Researcher: This site on HisIE, a bifunctional histidine biosynthesis protein from Actinomycetes, mixes hydrophobic side chains with glutamates and exposed backbone. A binder has to cover the greasy parts without stranding the polar groups.

The target sequence is: MSFSLDEVAFDGSGLVPVIVQDVKTKTVLMLGYANKQTLQETIELGQLVFFSRSRNSRWHKGETSGNFLQLEEISFDCDRDSVLALVTPLGPTCHQGSDSCFGDH

The starting nanobody is: QVKLEESGGGLVQAGGSLRLSCAASGRTDDIYSMGWFRQTPGKERELVAAINMGSGLPHYADSVKGRFTISRDNAKSTVYLQMNSLKPEDTAVYYCAAITRRPIRRYWGPGTQVTVSS

Predicted complex (target, then binder):
Amino acid sequence: MSFSLDEVAFDGSGLVPVIVQDVKTKTVLMLGYANKQTLQETIELGQLVFFSRSRNSRWHKGETSGNFLQLEEISFDCDRDSVLALVTPLGPTCHQGSDSCFGDH
Amino acid sequence: QVKLEESGGGLVQAGGSLRLSCAASGRTDDIYSMGWFRQTPGKERELVAAINMGSGLPHYADSVKGRFTISRDNAKSTVYLQMNSLKPEDTAVYYCAAITRRPIRRYWGPGTQVTVSS
């Protein structure tokens, strides 16, 4: 089901979970969170921008490392309270050097 | 569907300038943002510049700030990249990209070669 950004059901903290999947391999790379502003920025840049709950701040994945997550497509679940982002990763997604923060699958 | 076509690439000496254009056709009223990526052999495409088609607010990669300017012409569904003070490290294939609103999806152009000789 196709939804626009304006239809996202953010939670009580103004966040939505973002499942990140490699567009080619279909590997789930990570789970992050976004607010409306960082999700808008994701679409503007074509690269994943999250909201870090631990830092309470904007987090542009790859900004320091160069390991950006290049956005290819966003879809939403039927309740619009979860986001699936299909991406092309520019390098290892996890800071430990693995391709996925969930290990190889 | 959105189709993108780049123009304006070519060979230029270091310190020179080029202007890239990207014309969009198809469902152009659905475009949220447009931008430019570049790719060297063996690497993935990297963001150079992007612009929100509604607000006109631009974003630039740090490596091009102050040298490159992105602009838009909404009447023509076209974006431009003015590239000044070109360096050999700017040599790449430059791809136009667009992201639509419904569905949220990225579209790519076929790319145009930019070569900066020393």

Modeller: Every structure and binding effect here is computed from modelled interfaces, not measured. Numbering runs sequentially along each chain, with no antibody scheme.

Researcher: How would R106->K, in the binder's CDR3, change the interaction?

Modeller: It is predicted to weaken it greatly. R106 hydrogen-bonds to the backbone of target G46 and L71, rests against G46 and E72, and pairs its backbone with that of E72. With lysine, no reliable binding mode emerges. The charge is unchanged, which suggests that arginine's flat guanidinium group, with its several donors, is what suits this spot.

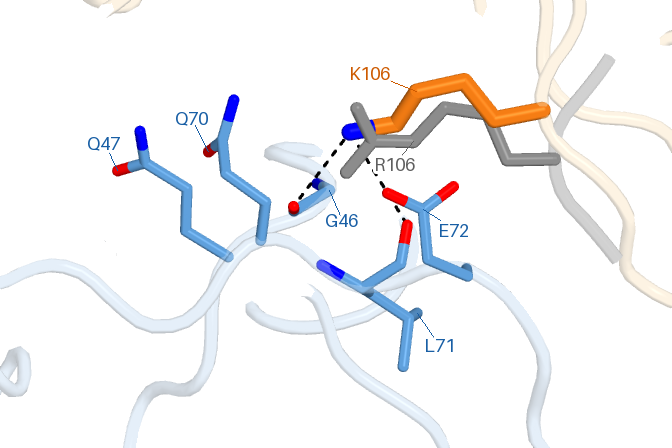
R106->K beside target G46, Q47, Q70, L71 and E72, with the old side chain gray, the new one orange and target residues blue. Dashes in these pictures mark polar contacts in a single prediction; the discussion ignores those that don't recur across predictions.

Researcher: Does D30->S/R106->K make the association less stable?

Modeller: Yes, far less stable than the starting design in the prediction. Binder D30, in CDR1, has no consistent target contact, and this mutant cannot be placed with confidence. The lysine alone already does comparable damage, so the serine's effect is unclear.

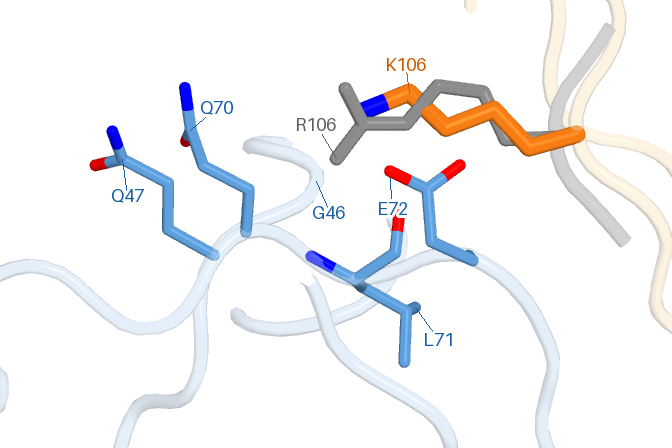
R106->K, with the mutant overlaid on the earlier design's pose, near target G46, L71 and E72.

Researcher: Following Y32->F/I99->V, how does the binder compare with the best design so far?

Modeller: It is expected to bind much worse. Y32 in CDR1 lies against target helix residues I43 and E44, and I99 in CDR3 also meets I43. The mutations remove a hydroxyl and a methyl group, and the docking becomes uncertain. This mutant cannot separate their effects.

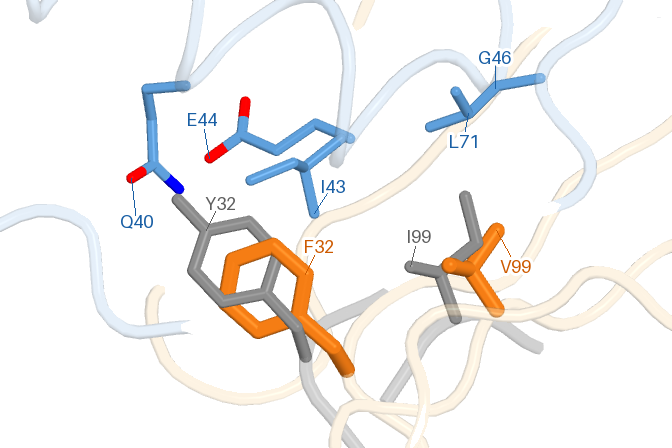
Y32->F/I99->V near target Q40, I43, E44, G46 and L71.

Researcher: Is it true or false that Y32->F alone would impair recognition?

Modeller: True, predicted recognition is severely impaired, with no dependable pose. Phenylalanine keeps the ring that meets target I43 and E44, so the hydroxyl appears to matter. Y32 shows no hydrogen bond to the target, however, so the contacts do not explain why.

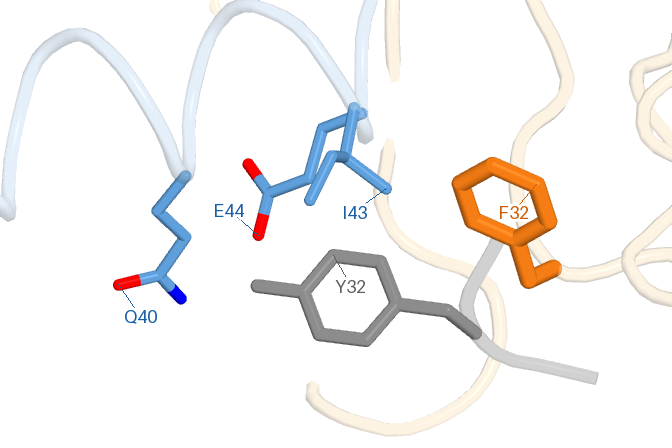
Y32->F beside target Q40, I43 and E44.

Researcher: Suppose someone swaps in I104->Y, in CDR3. Would that be an upgrade?

Modeller: Yes, a predicted upgrade, and it becomes the best design so far. I104 sits among target L5, I43, I74 and F76 and pairs backbones with I74. Tyrosine keeps all that, reaches target F3 and hydrogen-bonds to the L5 backbone. Its larger ring plausibly fills this hydrophobic patch more fully. Elsewhere, binder H59 gains contact with target E41 and a hydrogen bond to target E44, while binder R102 loses its salt bridge to target E7.

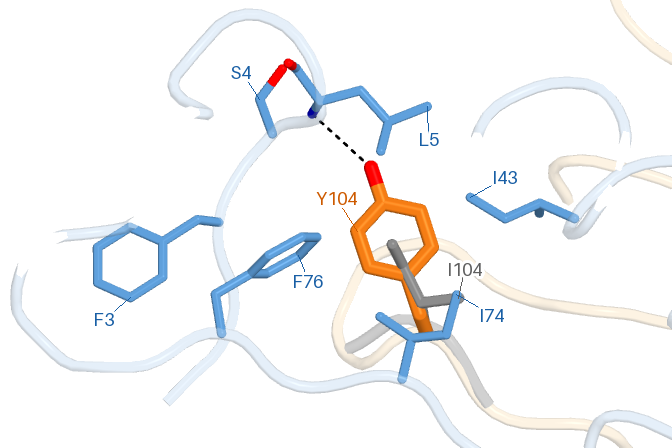
I104->Y among target F3, L5, I43, I74 and F76.

Researcher: Does adding R101->E favour or disfavour binding?

Modeller: It does neither in the prediction, so it is not kept. This CDR3 position only grazes the target, at S2 as arginine and F3 as glutamate, which may be why it tolerates a charge reversal.

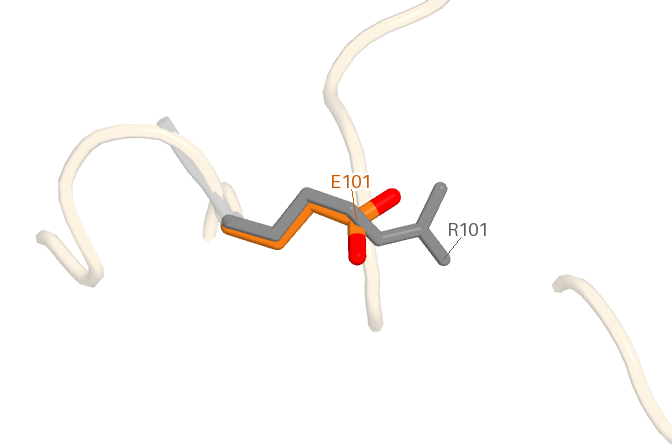
R101->E, with no target residue close enough to be drawn.

Researcher: How would I99->V/R106->K change the interaction of the Y104 design?

Modeller: It would weaken the modelled interaction sharply, leaving no trustworthy pose. Valine offers less surface to target I43, and lysine has fewer ways to bond with the target backbone at G46 and L71. Either could contribute.

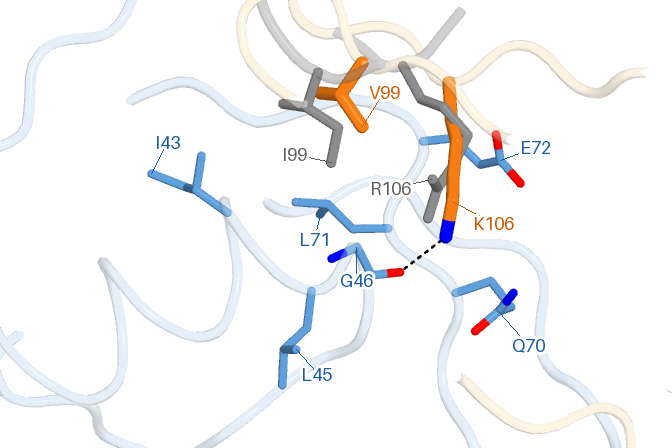
I99->V/R106->K near target I43, G46, L71 and E72.

Researcher: Does R106->K by itself make that design's association less stable?

Modeller: Yes, the computed association is much less stable, again without a settled pose. The extra contacts of binder Y104 apparently cannot make up for the arginine's hold on the target backbone.

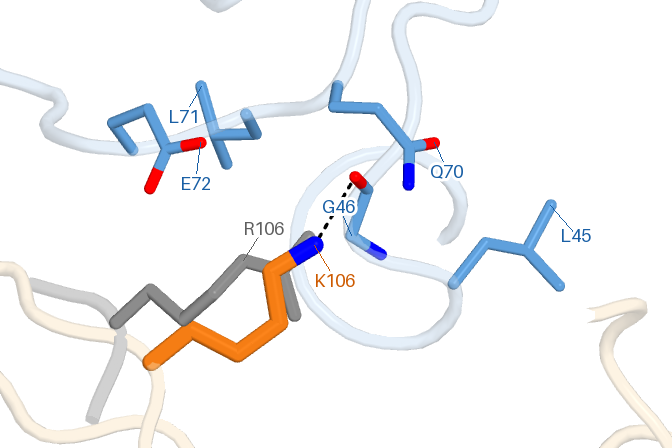
R106->K beside target L45, G46, Q70, L71 and E72.

Researcher: After D30->S/Y104->I, how does binding compare with the best design so far?

Modeller: It is predicted to be far worse. Binder position 30 makes no lasting contact either way. Isoleucine still meets target I43, I74 and F76, but gives up F3 and L5, and binder H59 loses its contacts with target E41 and E44. This largely reverses the changes seen with I104->Y, so position 104 is the likelier cause.

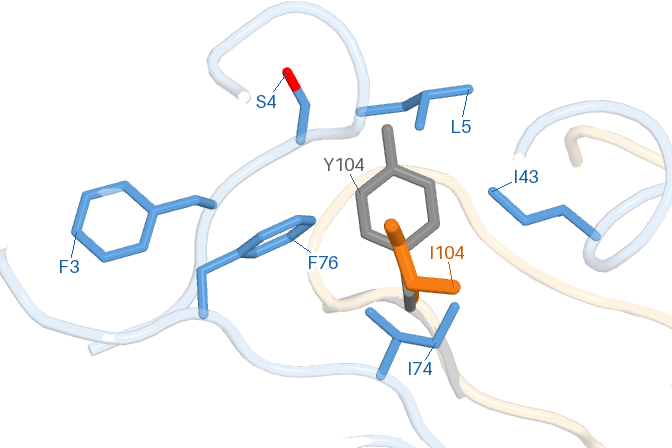
Y104->I among target F3, L5, I43, I74 and F76.

Researcher: True or false: S33->H, in CDR1, would impair recognition?

Modeller: True, modelled recognition suffers badly. S33 hydrogen-bonds to the backbone of target I43 and nestles against target E44. The histidine mutant has no convincing placement, perhaps because a ring is too bulky where serine approaches the helix so closely.

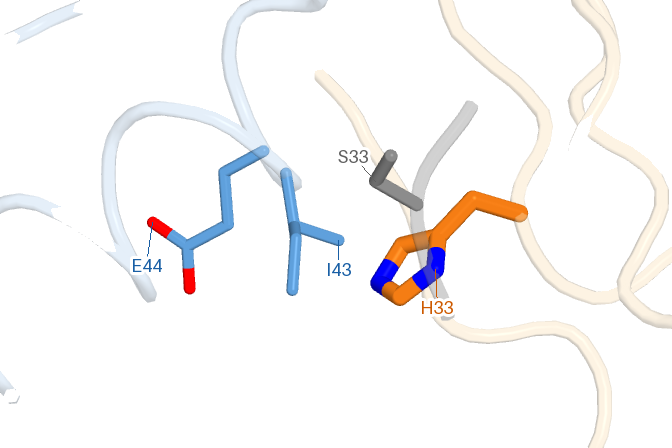
S33->H beside target I43 and E44.

Researcher: Would swapping in H59->F, in CDR2, be an upgrade?

Modeller: No, a large predicted downgrade, with the pose unresolved. H59 touches target E41 and L45 and hydrogen-bonds to target E44. Phenylalanine could cover the leucine but cannot make that bond, so it probably suits this acidic edge poorly.

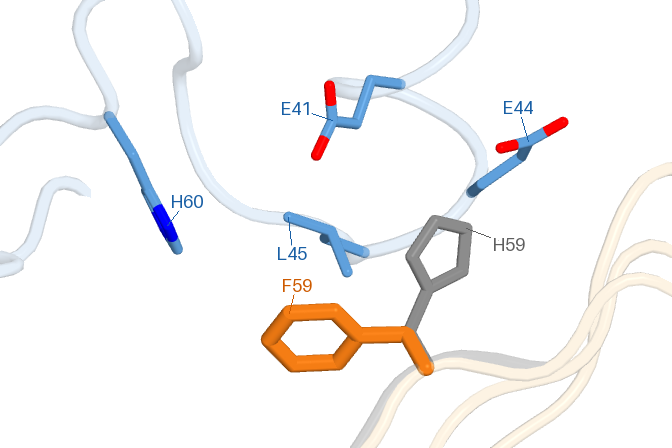
H59->F, overlaid on the earlier design's pose, near target E41, E44, L45 and H60.

Researcher: Comment on whether L57->R/R101->E favours or disfavours binding.

Modeller: It favours predicted binding, and both mutations join Y104 in the best design so far. Position 57, in CDR2, only brushes target E44 before and after, and position 101 trades a glancing contact with target S2 for one with F3. R101->E alone is about neutral, which points to R57 or the combination. A positive charge near the acidic helix may help, but the direct contacts do not account for the gain.

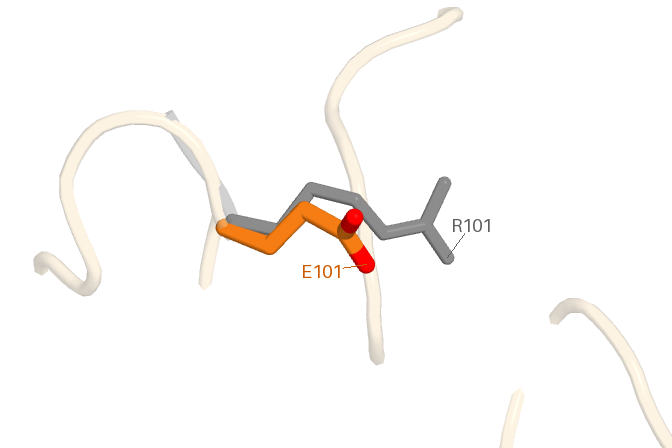
R101->E, with no target residue within drawing range.

Researcher: How would R106->E change the interaction from here?

Modeller: It is expected to weaken it drastically, and no credible pose remains. A glutamate side chain cannot donate hydrogen bonds to the backbone of target G46 and L71, and it may also be repelled by target E72 and E73.

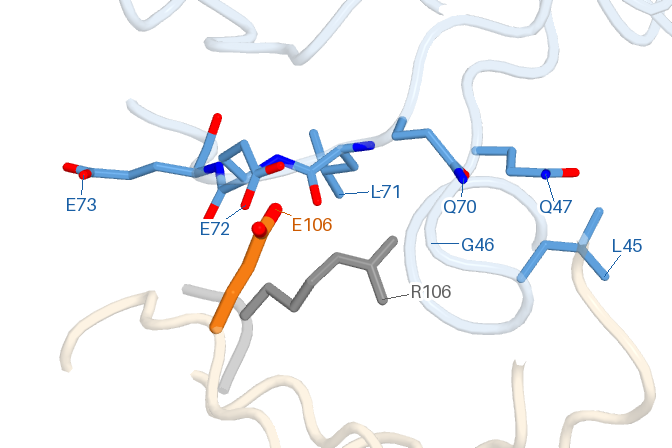
R106->E, overlaid on the earlier design's pose, near target G46, L71, E72 and E73.

Researcher: Does Y104->H/R105->Y make the association less stable?

Modeller: Yes, far less stable as modelled, and the binding mode is uncertain. Histidine is smaller and more polar than the tyrosine covering target F3, I43, I74 and F76. Next door in CDR3, tyrosine cannot reproduce the salt bridge from R105 to target E73. Both are plausible costs, and neither is isolated.

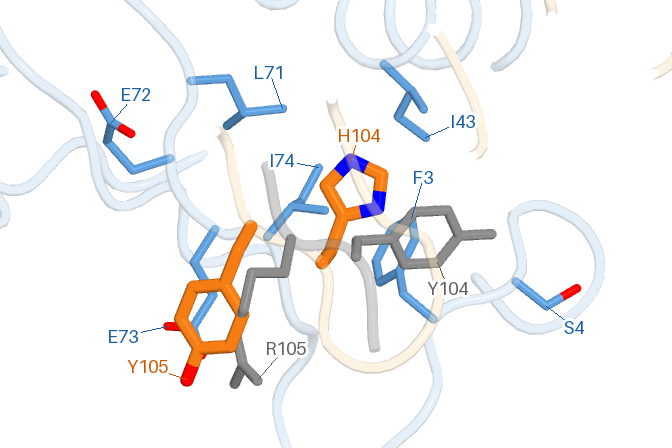
Y104->H/R105->Y near target F3, I43, E72, E73 and I74.

Researcher: Following E101->M/R106->H, how does the binder compare with the best design so far?

Modeller: It is predicted to bind much worse. M101 gains packing against target F3 and I43, but H106 keeps only the hydrogen bond to the target L71 backbone. Binder S33 switches its backbone partner from target I43 to E44, H59 loses its hydrogen bond, and Y104 exchanges target F3 for L71. Binder D62 also approaches the like-charged target E63. The other mutants at 106 make histidine the main suspect, though methionine's share is unknown.

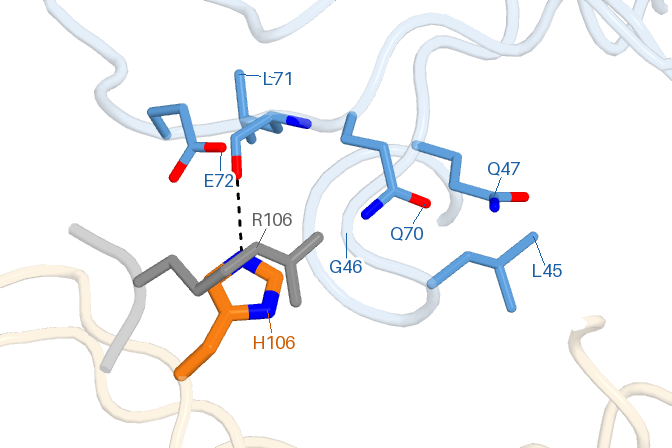
R106->H beside target G46, Q47, Q70, L71 and E72.

Researcher: Is it true or false that Y32->P would impair recognition?

Modeller: True, computed recognition falls steeply. Y32 leans on target I43, whereas proline makes no persistent contact. Binder S33 again moves its bond from target I43 to E44, H59 loses its hydrogen bond and Y104 leaves target F76, although binder A50 now packs against target L45. Losing the aromatic ring and constraining the backbone may together unsettle CDR1.

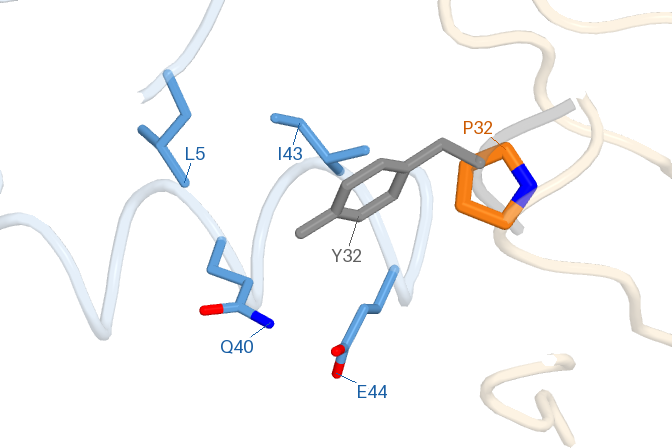
Y32->P near target L5, Q40, I43 and E44.

Researcher: Suppose someone introduces A50->L/R105->M. Is that an upgrade?

Modeller: No, a major downgrade in the prediction. A50, in CDR2, skims target E44 and L45. Leucine packs against L45, but the pose shifts: binder S33 and H59 lose their hydrogen bonds, and I99 leaves target I43. M105 gives up the salt bridge to target E73 and scarcely reaches E72. Crowding, the lost charge or both could be responsible.

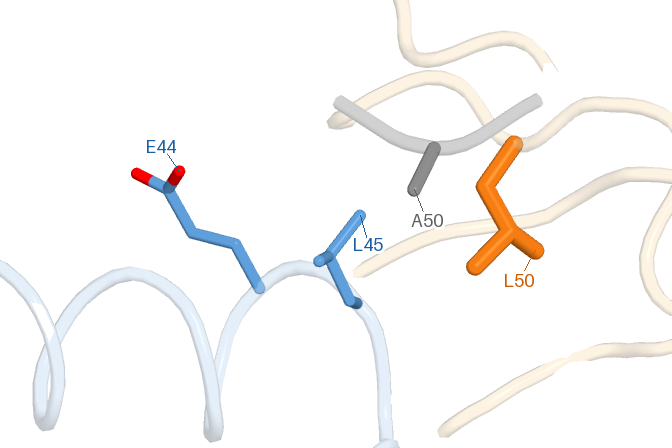
A50->L beside target E44 and L45.

Researcher: Which design is best overall?

Modeller: The one carrying L57->R/R101->E/I104->Y. It is predicted to bind far better than the start, with a confidently modelled interface.

Its sequence is: QVKLEESGGGLVQAGGSLRLSCAASGRTDDIYSMGWFRQTPGKERELVAAINMGSGRPHYADSVKGRFTISRDNAKSTVYLQMNSLKPEDTAVYYCAAITERPYRRYWGPGTQVTVSS

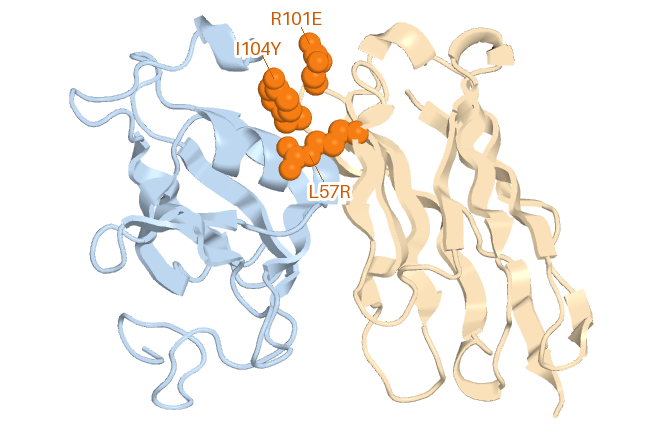
The whole final complex, with the target pale blue, the binder pale orange and side chains that differ from the start as orange spheres.

Researcher: What does this target want from a binder?

Modeller: The predictions favour a CDR3 that pairs its backbone with target E72 and I74 and carries three side chains: tyrosine at 104 over target F3, I43, I74 and F76, arginine at 105 opposite E73, and arginine at 106 for the backbone of G46 and L71.

Along the target helix, they favour binder Y32 and I99 against target I43, a small hydrogen-bonding serine at 33, and polar N52 and H59 to partner target E44. The binder's framework E44, R45 and L47 add contacts that these mutants leave untested. At the rim, R57 with E101 is favoured.

They argue against replacing R106, even with lysine, adding bulk at 33, putting proline at 32, or substituting phenylalanine for Y32 or H59. On this surface, keeping a residue's charge or ring is often not enough to preserve predicted binding.